# Mutations in a nanobody designed against an antibiotic biosynthesis monooxygenase

The target was a protein from Nitrososphaerota annotated as an antibiotic biosynthesis monooxygenase. Its site combined a histidine-rich helical stretch with a neighbouring loop and strand. All structures and effects described here came from a prediction model, and real binding may differ.

Target sequence: MFVMIADIQLKEGVEDDFKNWFAESNKVLCNFPGFISRKFLKSSDGTYRILVEHESKETFIKMHQSPEHEKVHPTGHSFMSADPQRKTYEVAAE

Starting nanobody (VHH): QVQLVESGGGLVQPGRSLRLSCAASGYTFSYYILAWYRQAPGKQRELVASISSRGTIDYADSVKGRFTISRDNGKNTVYLQMNSLKPEDTAVYYCNVDGDLYWGQGTQVTVSS

Folding the sequences together gives this model.
């Protein structure tokens, strides 16, 4: 199982708009082979992350490179105040 | 299928210049951070330079003033201009896109008399 975590920063005042975009983008991306979950997370101190789970790195990369992802990504990026910091993981234990 | 293809490496004498380029196919660079890393034999891969989607640039101290990173989003390409090359710059240079996600195959740079 493959996991990607992105640390993101949002522009001031756009949290609700970002949540709406995120939900709509999930309707498109959830149909890809190997998709498990994609969640927008807010911590108690107000920091944000995106968590994506896929069956493999290969299935994630196919989704991430797709025309469908290219279509939705610019809008999501427009809400951000900095480029996301992305790290990838293999599940080491459950 | 996304592929990153580095070019411009080679063997040069100290004090000379090289320009590396990295072109992507299969997706658009413009929304992502781009970077060059290098790895010398027996050493860990190290960041050389990065450029954000918003134009913020960072350099390793060892290359400041000699190397310049740039991006051409219209050509989906990132460049590394390497001036005043030293033997210590000898390494395989890797193009990187989007943090951990996409890496090139590398291009050899050798600086030797």
């Amino acid at each position: 199982m493959f996991v990607m975590i992105a640390d993101i920063q949002l522009k001031e005042g756009v949290e609700d708009d970002f949540k709406n975009w995120f939900a709509e983008s999930n309707k498109v991306l959830c149909n890809f082979p190997g998709f498990i979950s994609r969640k927008f997370l807010k911590s108690s101190d107000g920091t944000y992350r995106i968590l994506v789970e896929h069956e493999s790195k290969e299935t994630f990369i196919k989704m991430h490179q797709s025309p469908e992802h290219e279509k939705v990504h610019p809008t999501g990026h427009s809400f951000m105040s900095a480029d996301p910091q992305r790290k990838t993981y293999e599940v080491a234990a459950e | 299928q996304v592929q990153l293809v580095e070019s411009g490496g080679g063997l040069v004498q100290p004090g000379r210049s090289l320009r590396l380029s990295c072109a992507a196919s299969g997706y658009t660079f413009s929304y992502y951070i781009l970077a060059w890393y290098r790895q010398a034999p027996g050493k860990q891969r190290e960041l050389v330079a990065s450029i954000s989607s918003r134009g913020t640039i960072d350099y390793a101290d060892s290359v400041k003033g000699r190397f310049t990173i740039s991006r051409d989003n219209g050509k989906n390409t990132v460049y590394l201009q390497m001036n005043s090359l030293k033997p210590e710059d000898t390494a395989v240079y890797y193009c990187n896109v989007d943090g951990d996600l996409y890496w090139g195959q590398g291009t050899q740079v050798t600086v030797s008399s």

Numbering runs sequentially along each chain and follows no antibody scheme. At the start, binder CDR1 lay along target E70 to H77, CDR2 faced target H77 to D83, and CDR3 bridged target F60 to Q65 and R86 to T88. Every mutation was in the binder. Each variant was compared with the parent sequence, the best design up to that point, and replaced it only if predicted to be better.

## Y to N at position 27, R to Y at 54, G to H at 99

With these three mutations, predicted binding was diminished. Binder R54 had formed a salt bridge with target D83 and hydrogen bonds to target H77 and the M80 backbone, while binder Y27 and G99 only grazed the site. The variant had no reliable pose, so no single cause could be identified.

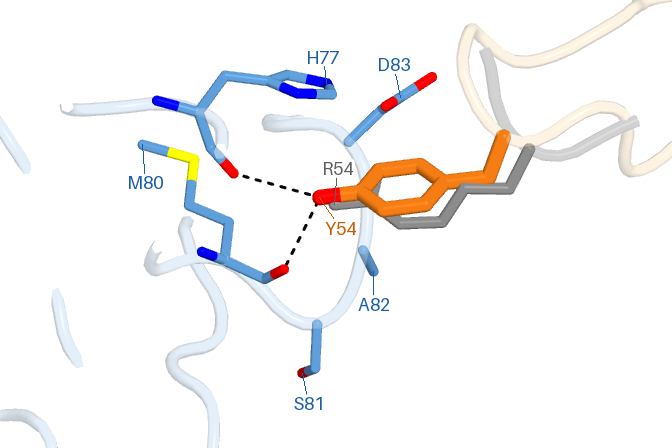
R to Y at position 54 near target H77, M80 and D83, with the old side chain gray, the new one orange and target residues blue. In every panel, a dashed line is a polar contact in that particular model; a bond that most other predictions lack is treated as absent in the text.

## T to M at position 28, Y to F at 102

With T to M at position 28 and Y to F at position 102 in place, the binder was predicted to match the parent sequence. Binder M28 lost threonine's hydrogen bonds to target E70. Binder F102 lost the bond to target H64 but still lay against target I61 and Q65, suggesting that the ring mattered more than its hydroxyl.

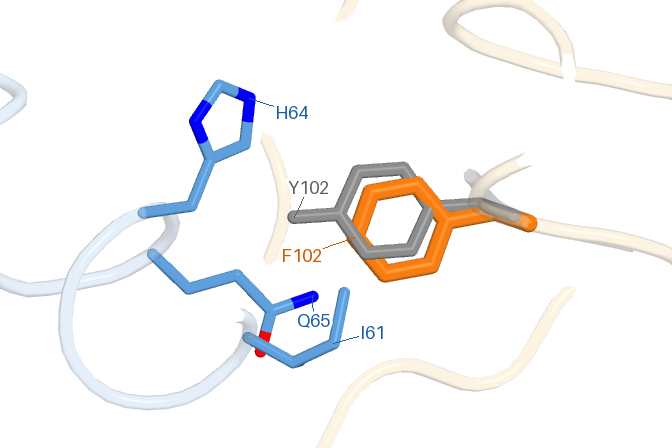
Y to F at position 102 beside target I61, H64 and Q65.

## I to Q at position 33, R to F at 54

Taken together, I to Q at position 33 and R to F at position 54 helped predicted binding. Binder I33 had hardly reached target D83, whereas Q33 hydrogen-bonded to target D83 and Q85. Binder F54 exchanged arginine's salt bridge and hydrogen bonds for packing across target H77, S81, A82 and D83. Either mutation could have driven the gain, and both entered the parent sequence.

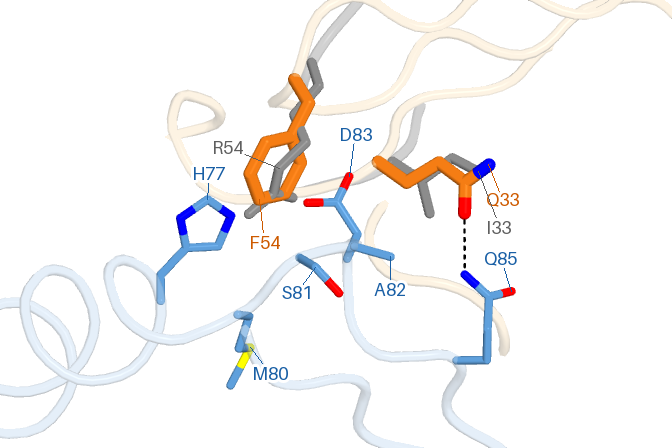
R to F at position 54 and I to Q at position 33 near target H77, D83 and Q85.

## Y to E at position 31, D to E at 100, L to Q at 101

The model suggested that these three mutations severely hindered recognition, and it offered no dependable pose. Binder Y31 had covered target H73, P74 and H77, D100 had hydrogen-bonded to the target strand, and L101 had rested on target F60, H64 and R86. Making two packing residues polar was a plausible cause.

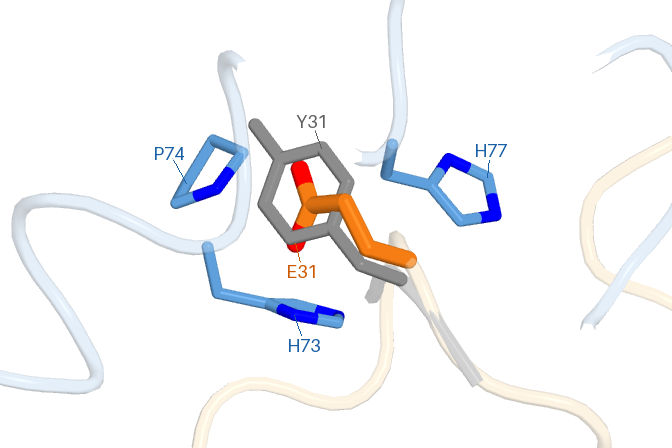
Y to E at position 31 beside target H73, P74 and H77.

## Y to G at position 31, S to N at 53, Y to R at 102

For this triple variant, predicted affinity fell steeply. It removed the binder rings facing target P74 and I61 and enlarged binder S53, which had hydrogen-bonded to target H77 and D83. The model could not place it with confidence, leaving individual effects unresolved.

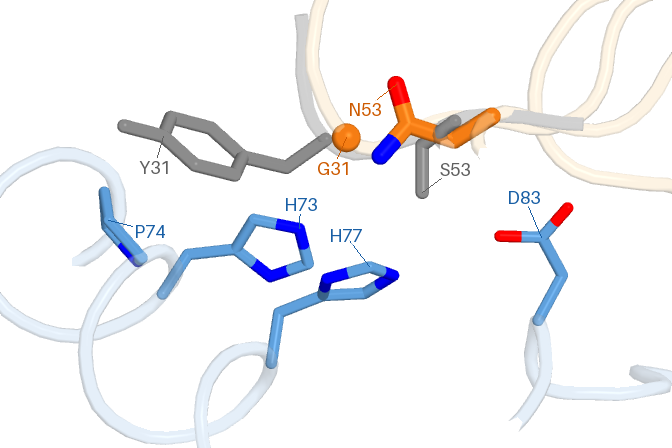
Y to G at position 31 and S to N at position 53 near target H73, P74, H77 and D83.

## Q to P at position 33

Q to P at position 33 left predicted binding essentially unaffected. Proline still touched target D83 but lost glutamine's hydrogen bonds to target D83 and Q85, and binder D100 lost a backbone bond to target R86. These bonds appeared dispensable here.

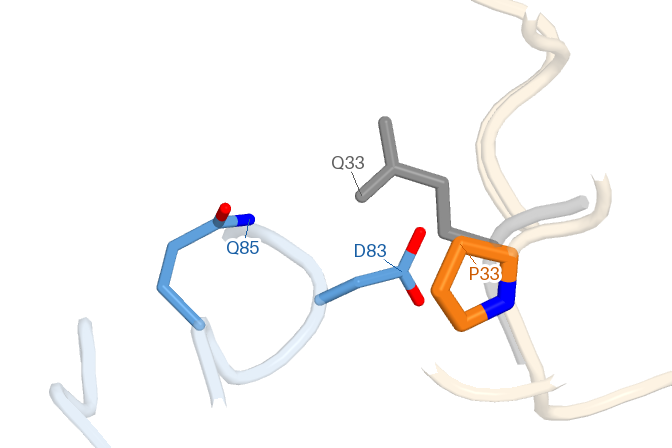
Q to P at position 33 beside target D83 and Q85.

## S to R at position 52

On mutating S to R at position 52, predicted binding was greatly diminished. Binder S52 had only brushed target D83. Although arginine can pair with aspartate, no reliable pose emerged, perhaps because there was no room for so long a side chain.

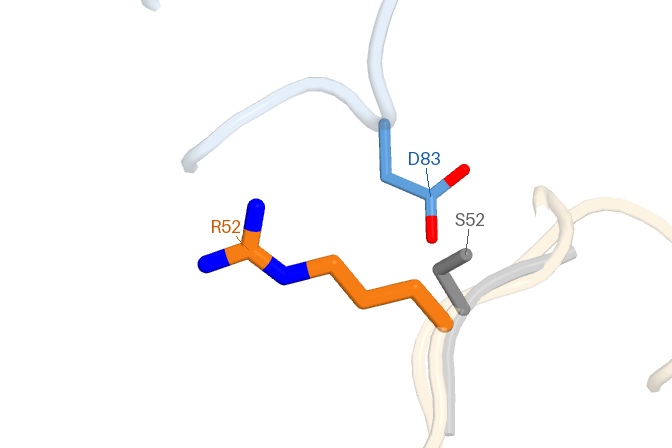
S to R at position 52 beside target D83.

## F to K at position 54

With F to K at position 54 in place, the binder was predicted to underperform the parent sequence. Lysine made a hydrogen bond to the target S81 backbone but gave up the ring's packing across target H77, S81, A82 and D83. This patch seemed to suit a broad, flat side chain.

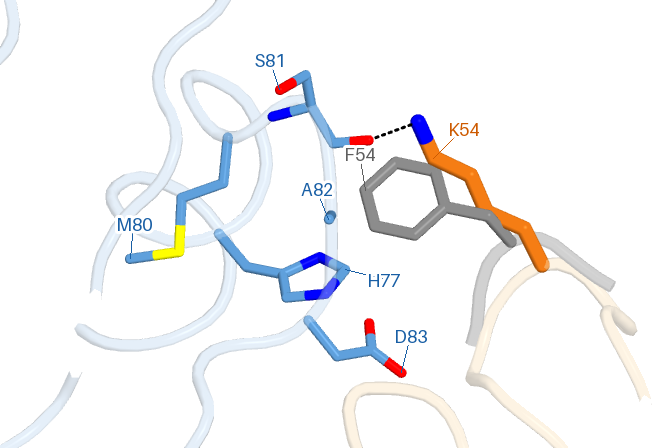
F to K at position 54 near target H77, S81, A82 and D83.

## G to I at position 26, F to Y at 54, G to Q at 99

These three mutations together helped predicted binding. Binder Y54 kept the ring contacts and added a hydrogen bond to the target M80 backbone. Where the glycines had scarcely touched, binder I26 leaned on target Q65, and Q99 hydrogen-bonded to target Q85 and the P84 and R86 backbone. Binder Y27 gained contacts with target Q65, S66 and E70, while V2 and T28 lost hydrogen bonds. The contributions could not be separated, and all three mutations joined the parent sequence.

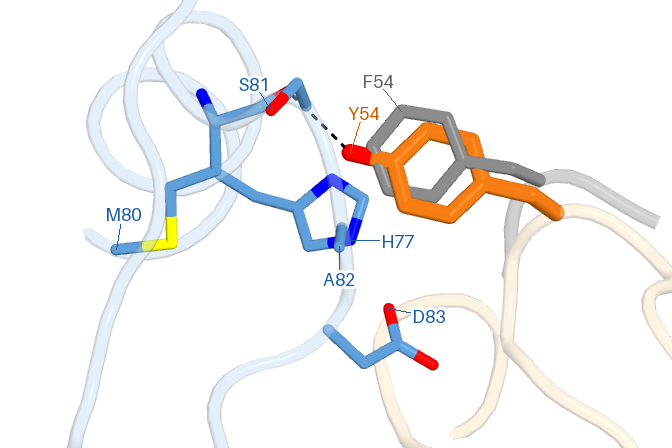
F to Y at position 54 near target H77, M80, S81, A82 and D83.

## I to Y at position 26

The model suggested that I to Y at position 26 strongly hindered recognition. Tyrosine lost isoleucine's packing against target Q65, and neighbouring binder Y27 lost its backbone bond to target Q65 and its contact with S66. The larger ring may have shifted CDR1, and new contacts elsewhere did not compensate.

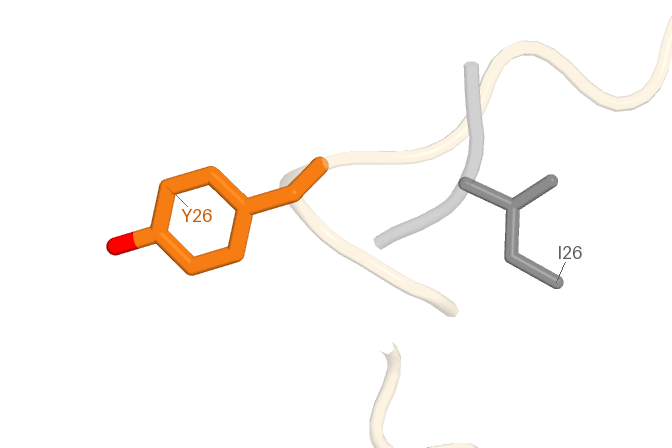
I to Y at position 26, with the old binder laid onto the new pose and no target residue close enough to draw.

## Y to L at position 31, S to I at 53

For the variant with Y to L at position 31 and S to I at position 53, predicted affinity fell. Binder L31 still covered target P74 and H77 and also reached H73. Binder I53 kept a backbone bond to target D83 but had no hydroxyl for serine's bonds to target H77 and D83, the likelier source of the loss.

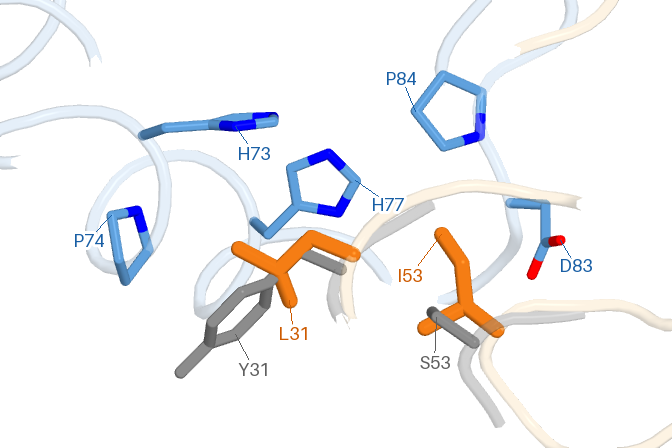
Y to L at position 31 and S to I at position 53 near target H73, P74, H77 and D83.

## Y to N at position 31, Q to Y at 33, S to H at 53

Predicted binding was sharply diminished by these three mutations, and the pose became uncertain. The binder lost its ring over target P74 and H77 and gained two rings where Q33 and S53 had met target D83. Lost packing and crowding were both possible explanations.

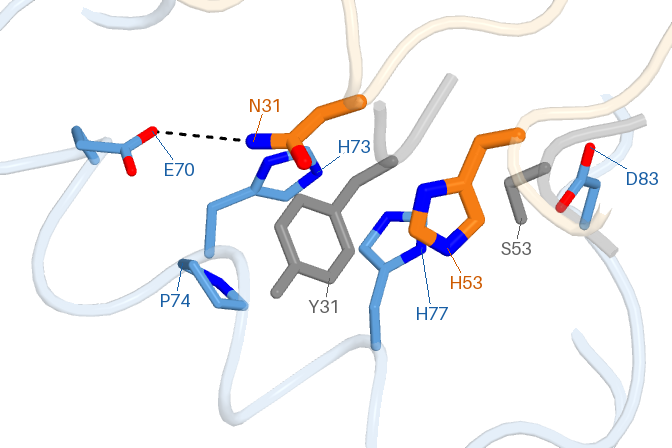
Y to N at position 31 and S to H at position 53 near target P74, H77 and D83.

## D to A at position 98, Q to D at 99, D to G at 100

With these three CDR3 mutations, predicted binding was preserved. Binder A98 still touched target R86 without the salt bridge, D99 kept only a backbone bond to target R86 and packing on Q85, and G100 let go of target K87 and T88. Binder Q33 and L101 gained contacts, so opposing effects may have cancelled. The parent sequence was retained.

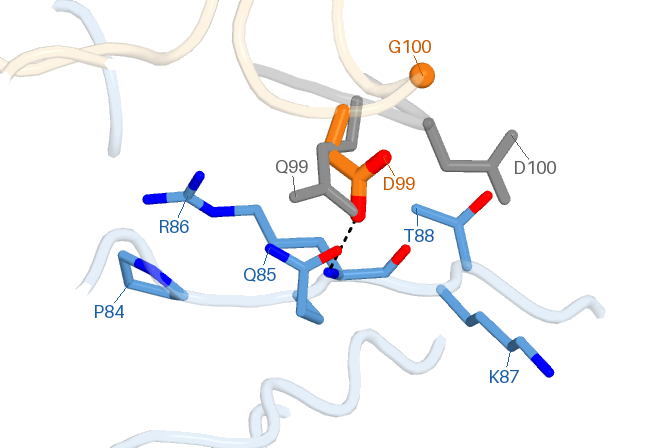
Q to D at position 99 and D to G at position 100 along target P84 to T88.

## I to L at position 26, D to N at 98, D to L at 100

With these three mutations in place, the binder was predicted to fall far short of the parent sequence. Binder L26 left target Q65, N98 touched target R86 without a salt bridge, and L100 lost aspartate's hold on target K87 and T88. Binder L101 and Y102 also lost contacts, suggesting a wider loosening.

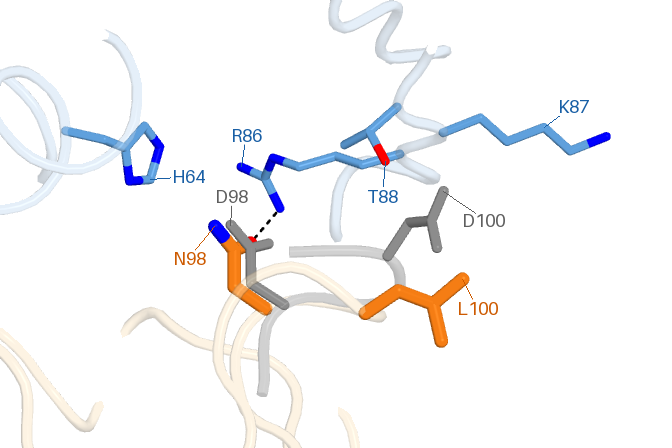
D to L at position 100 and D to N at position 98 near target H64, R86, K87 and T88.

## T to E at position 28, Q to S at 33, Y to Q at 54

This combination hurt predicted binding badly. Binder E28 added hydrogen bonds to target H69 and the E70 backbone, but S33 withdrew from target D83, and Q54 lost nearly all of tyrosine's contacts from target H77 to D83. The extra bonds apparently could not replace that packing.

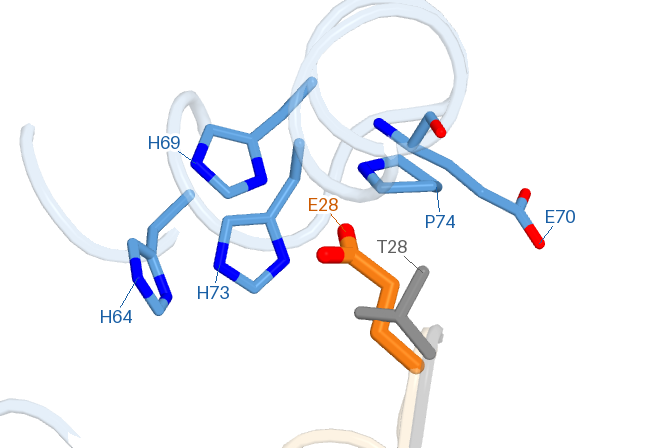
T to E at position 28 near target H69, E70 and H73.

## Y to N at position 31, D to S at 100

The model suggested that Y to N at position 31 with D to S at position 100 greatly hindered recognition. Binder N31 touched target H77 and made a backbone bond to it, but no longer covered P74. Binder S100 lost aspartate's hydrogen bonds to target T88. Both side chains may have been too small to hold their contacts.

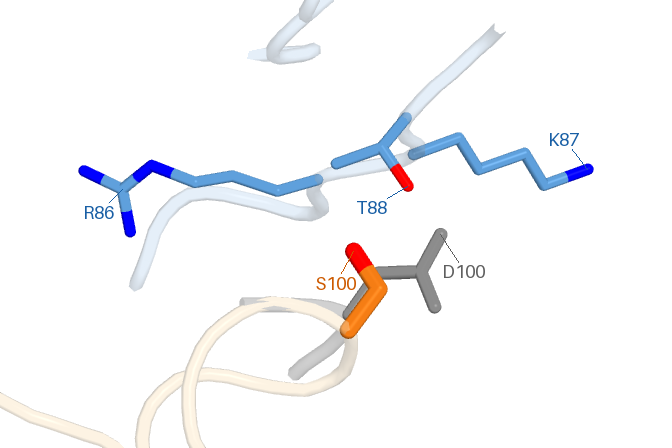
D to S at position 100 beside target R86, K87 and T88.

## T to S at position 28, S to R at 53

For T to S at position 28 with S to R at position 53, predicted affinity dropped far below the parent's. Binder S28 kept the hydrogen bond to target H73 but lost threonine's packing. Binder R53 lost serine's side-chain bonds to target H77 and D83 and formed no salt bridge. Binder Y54 also left target H77, consistent with crowding in CDR2.

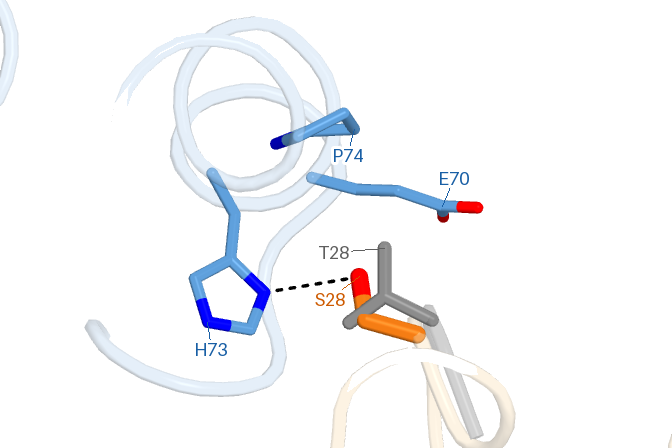
T to S at position 28 beside target E70, H73 and P74.

## D to A at position 98

Predicted binding was enhanced by D to A at position 98 alone. Alanine gave up the salt bridge but still touched target R86. Binder Y32 now packed against that arginine, and Q99 hydrogen-bonded to its side chain instead of its backbone. The smaller residue may have let its neighbours settle around target R86. The result also suggested that the earlier mutations at binder positions 99 and 100 had jointly masked this benefit. A98 entered the parent sequence.

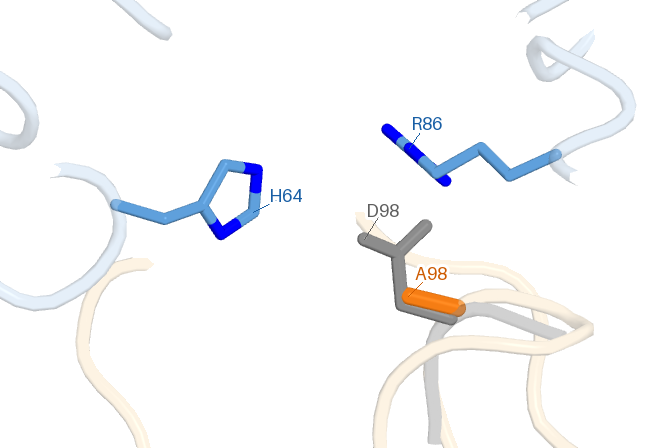
D to A at position 98 near target H64 and R86.

## Y to S at position 31, S to R at 52, Y to K at 102

With these three mutations, predicted binding was greatly diminished and no trustworthy pose remained. Binder Y31 had covered target P74 and H77, and Y102 had lain against target I61, H64 and Q65. Binder R52 had already been very unfavourable alone, so the cost of losing the rings was unclear.

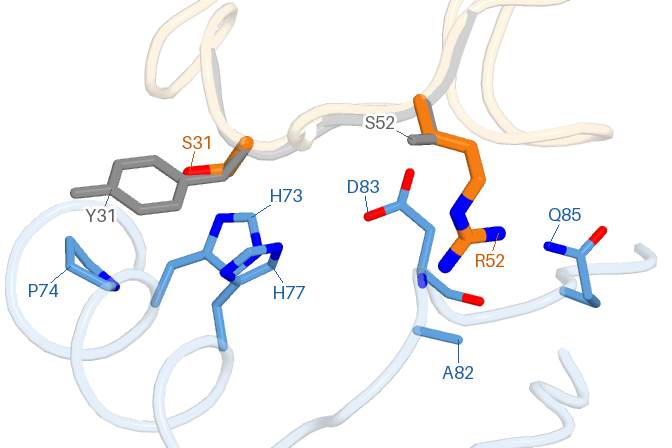
Y to S at position 31 and S to R at position 52 near target P74, H77 and D83, with the variant laid onto the earlier design's pose.

## The best design and what the target favored

The best design carried I26, Q33, Y54, A98 and Q99. It was predicted to bind far better than the starting nanobody, with a confidently modelled interface.

Final sequence: QVQLVESGGGLVQPGRSLRLSCAASIYTFSYYQLAWYRQAPGKQRELVASISSYGTIDYADSVKGRFTISRDNGKNTVYLQMNSLKPEDTAVYYCNVAQDLYWGQGTQVTVSS

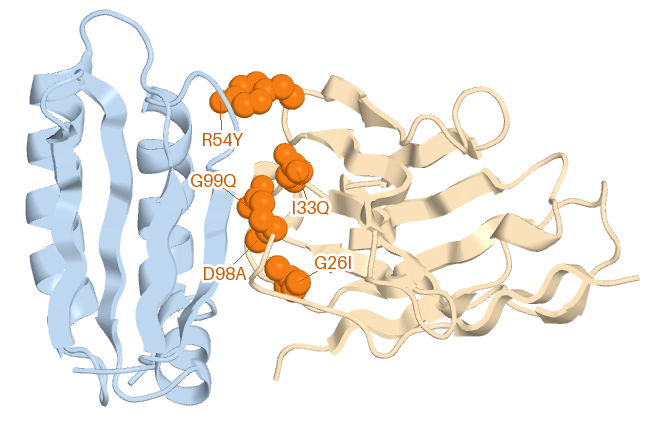
The final complex, with the target pale blue, the binder pale orange and side chains that differ from the start as orange spheres.

Around target H77 to D83, the predictions favored an aromatic ring at binder position 54 and small serines at 52 and 53, the latter hydrogen-bonding to target H77 and D83. Along the helical stretch, they favored isoleucine over tyrosine at binder position 26 and retained the packing of Y31, Y32, L101 and Y102. On the target strand, they favored a small, uncharged alanine at binder position 98 beside target R86, with Q99 and D100 supplying hydrogen bonds. Binder position 33 tolerated proline in an earlier parent.

The predictions argued against arginine at binder position 52, lysine at 54 and tyrosine at 26. Variants with larger residues at binder position 53, or with glycine or non-aromatic polar residues at 31, also fared poorly, though always alongside other mutations. Overall, close packing appeared to matter more than salt bridges, as both starting salt bridges were absent from the best design.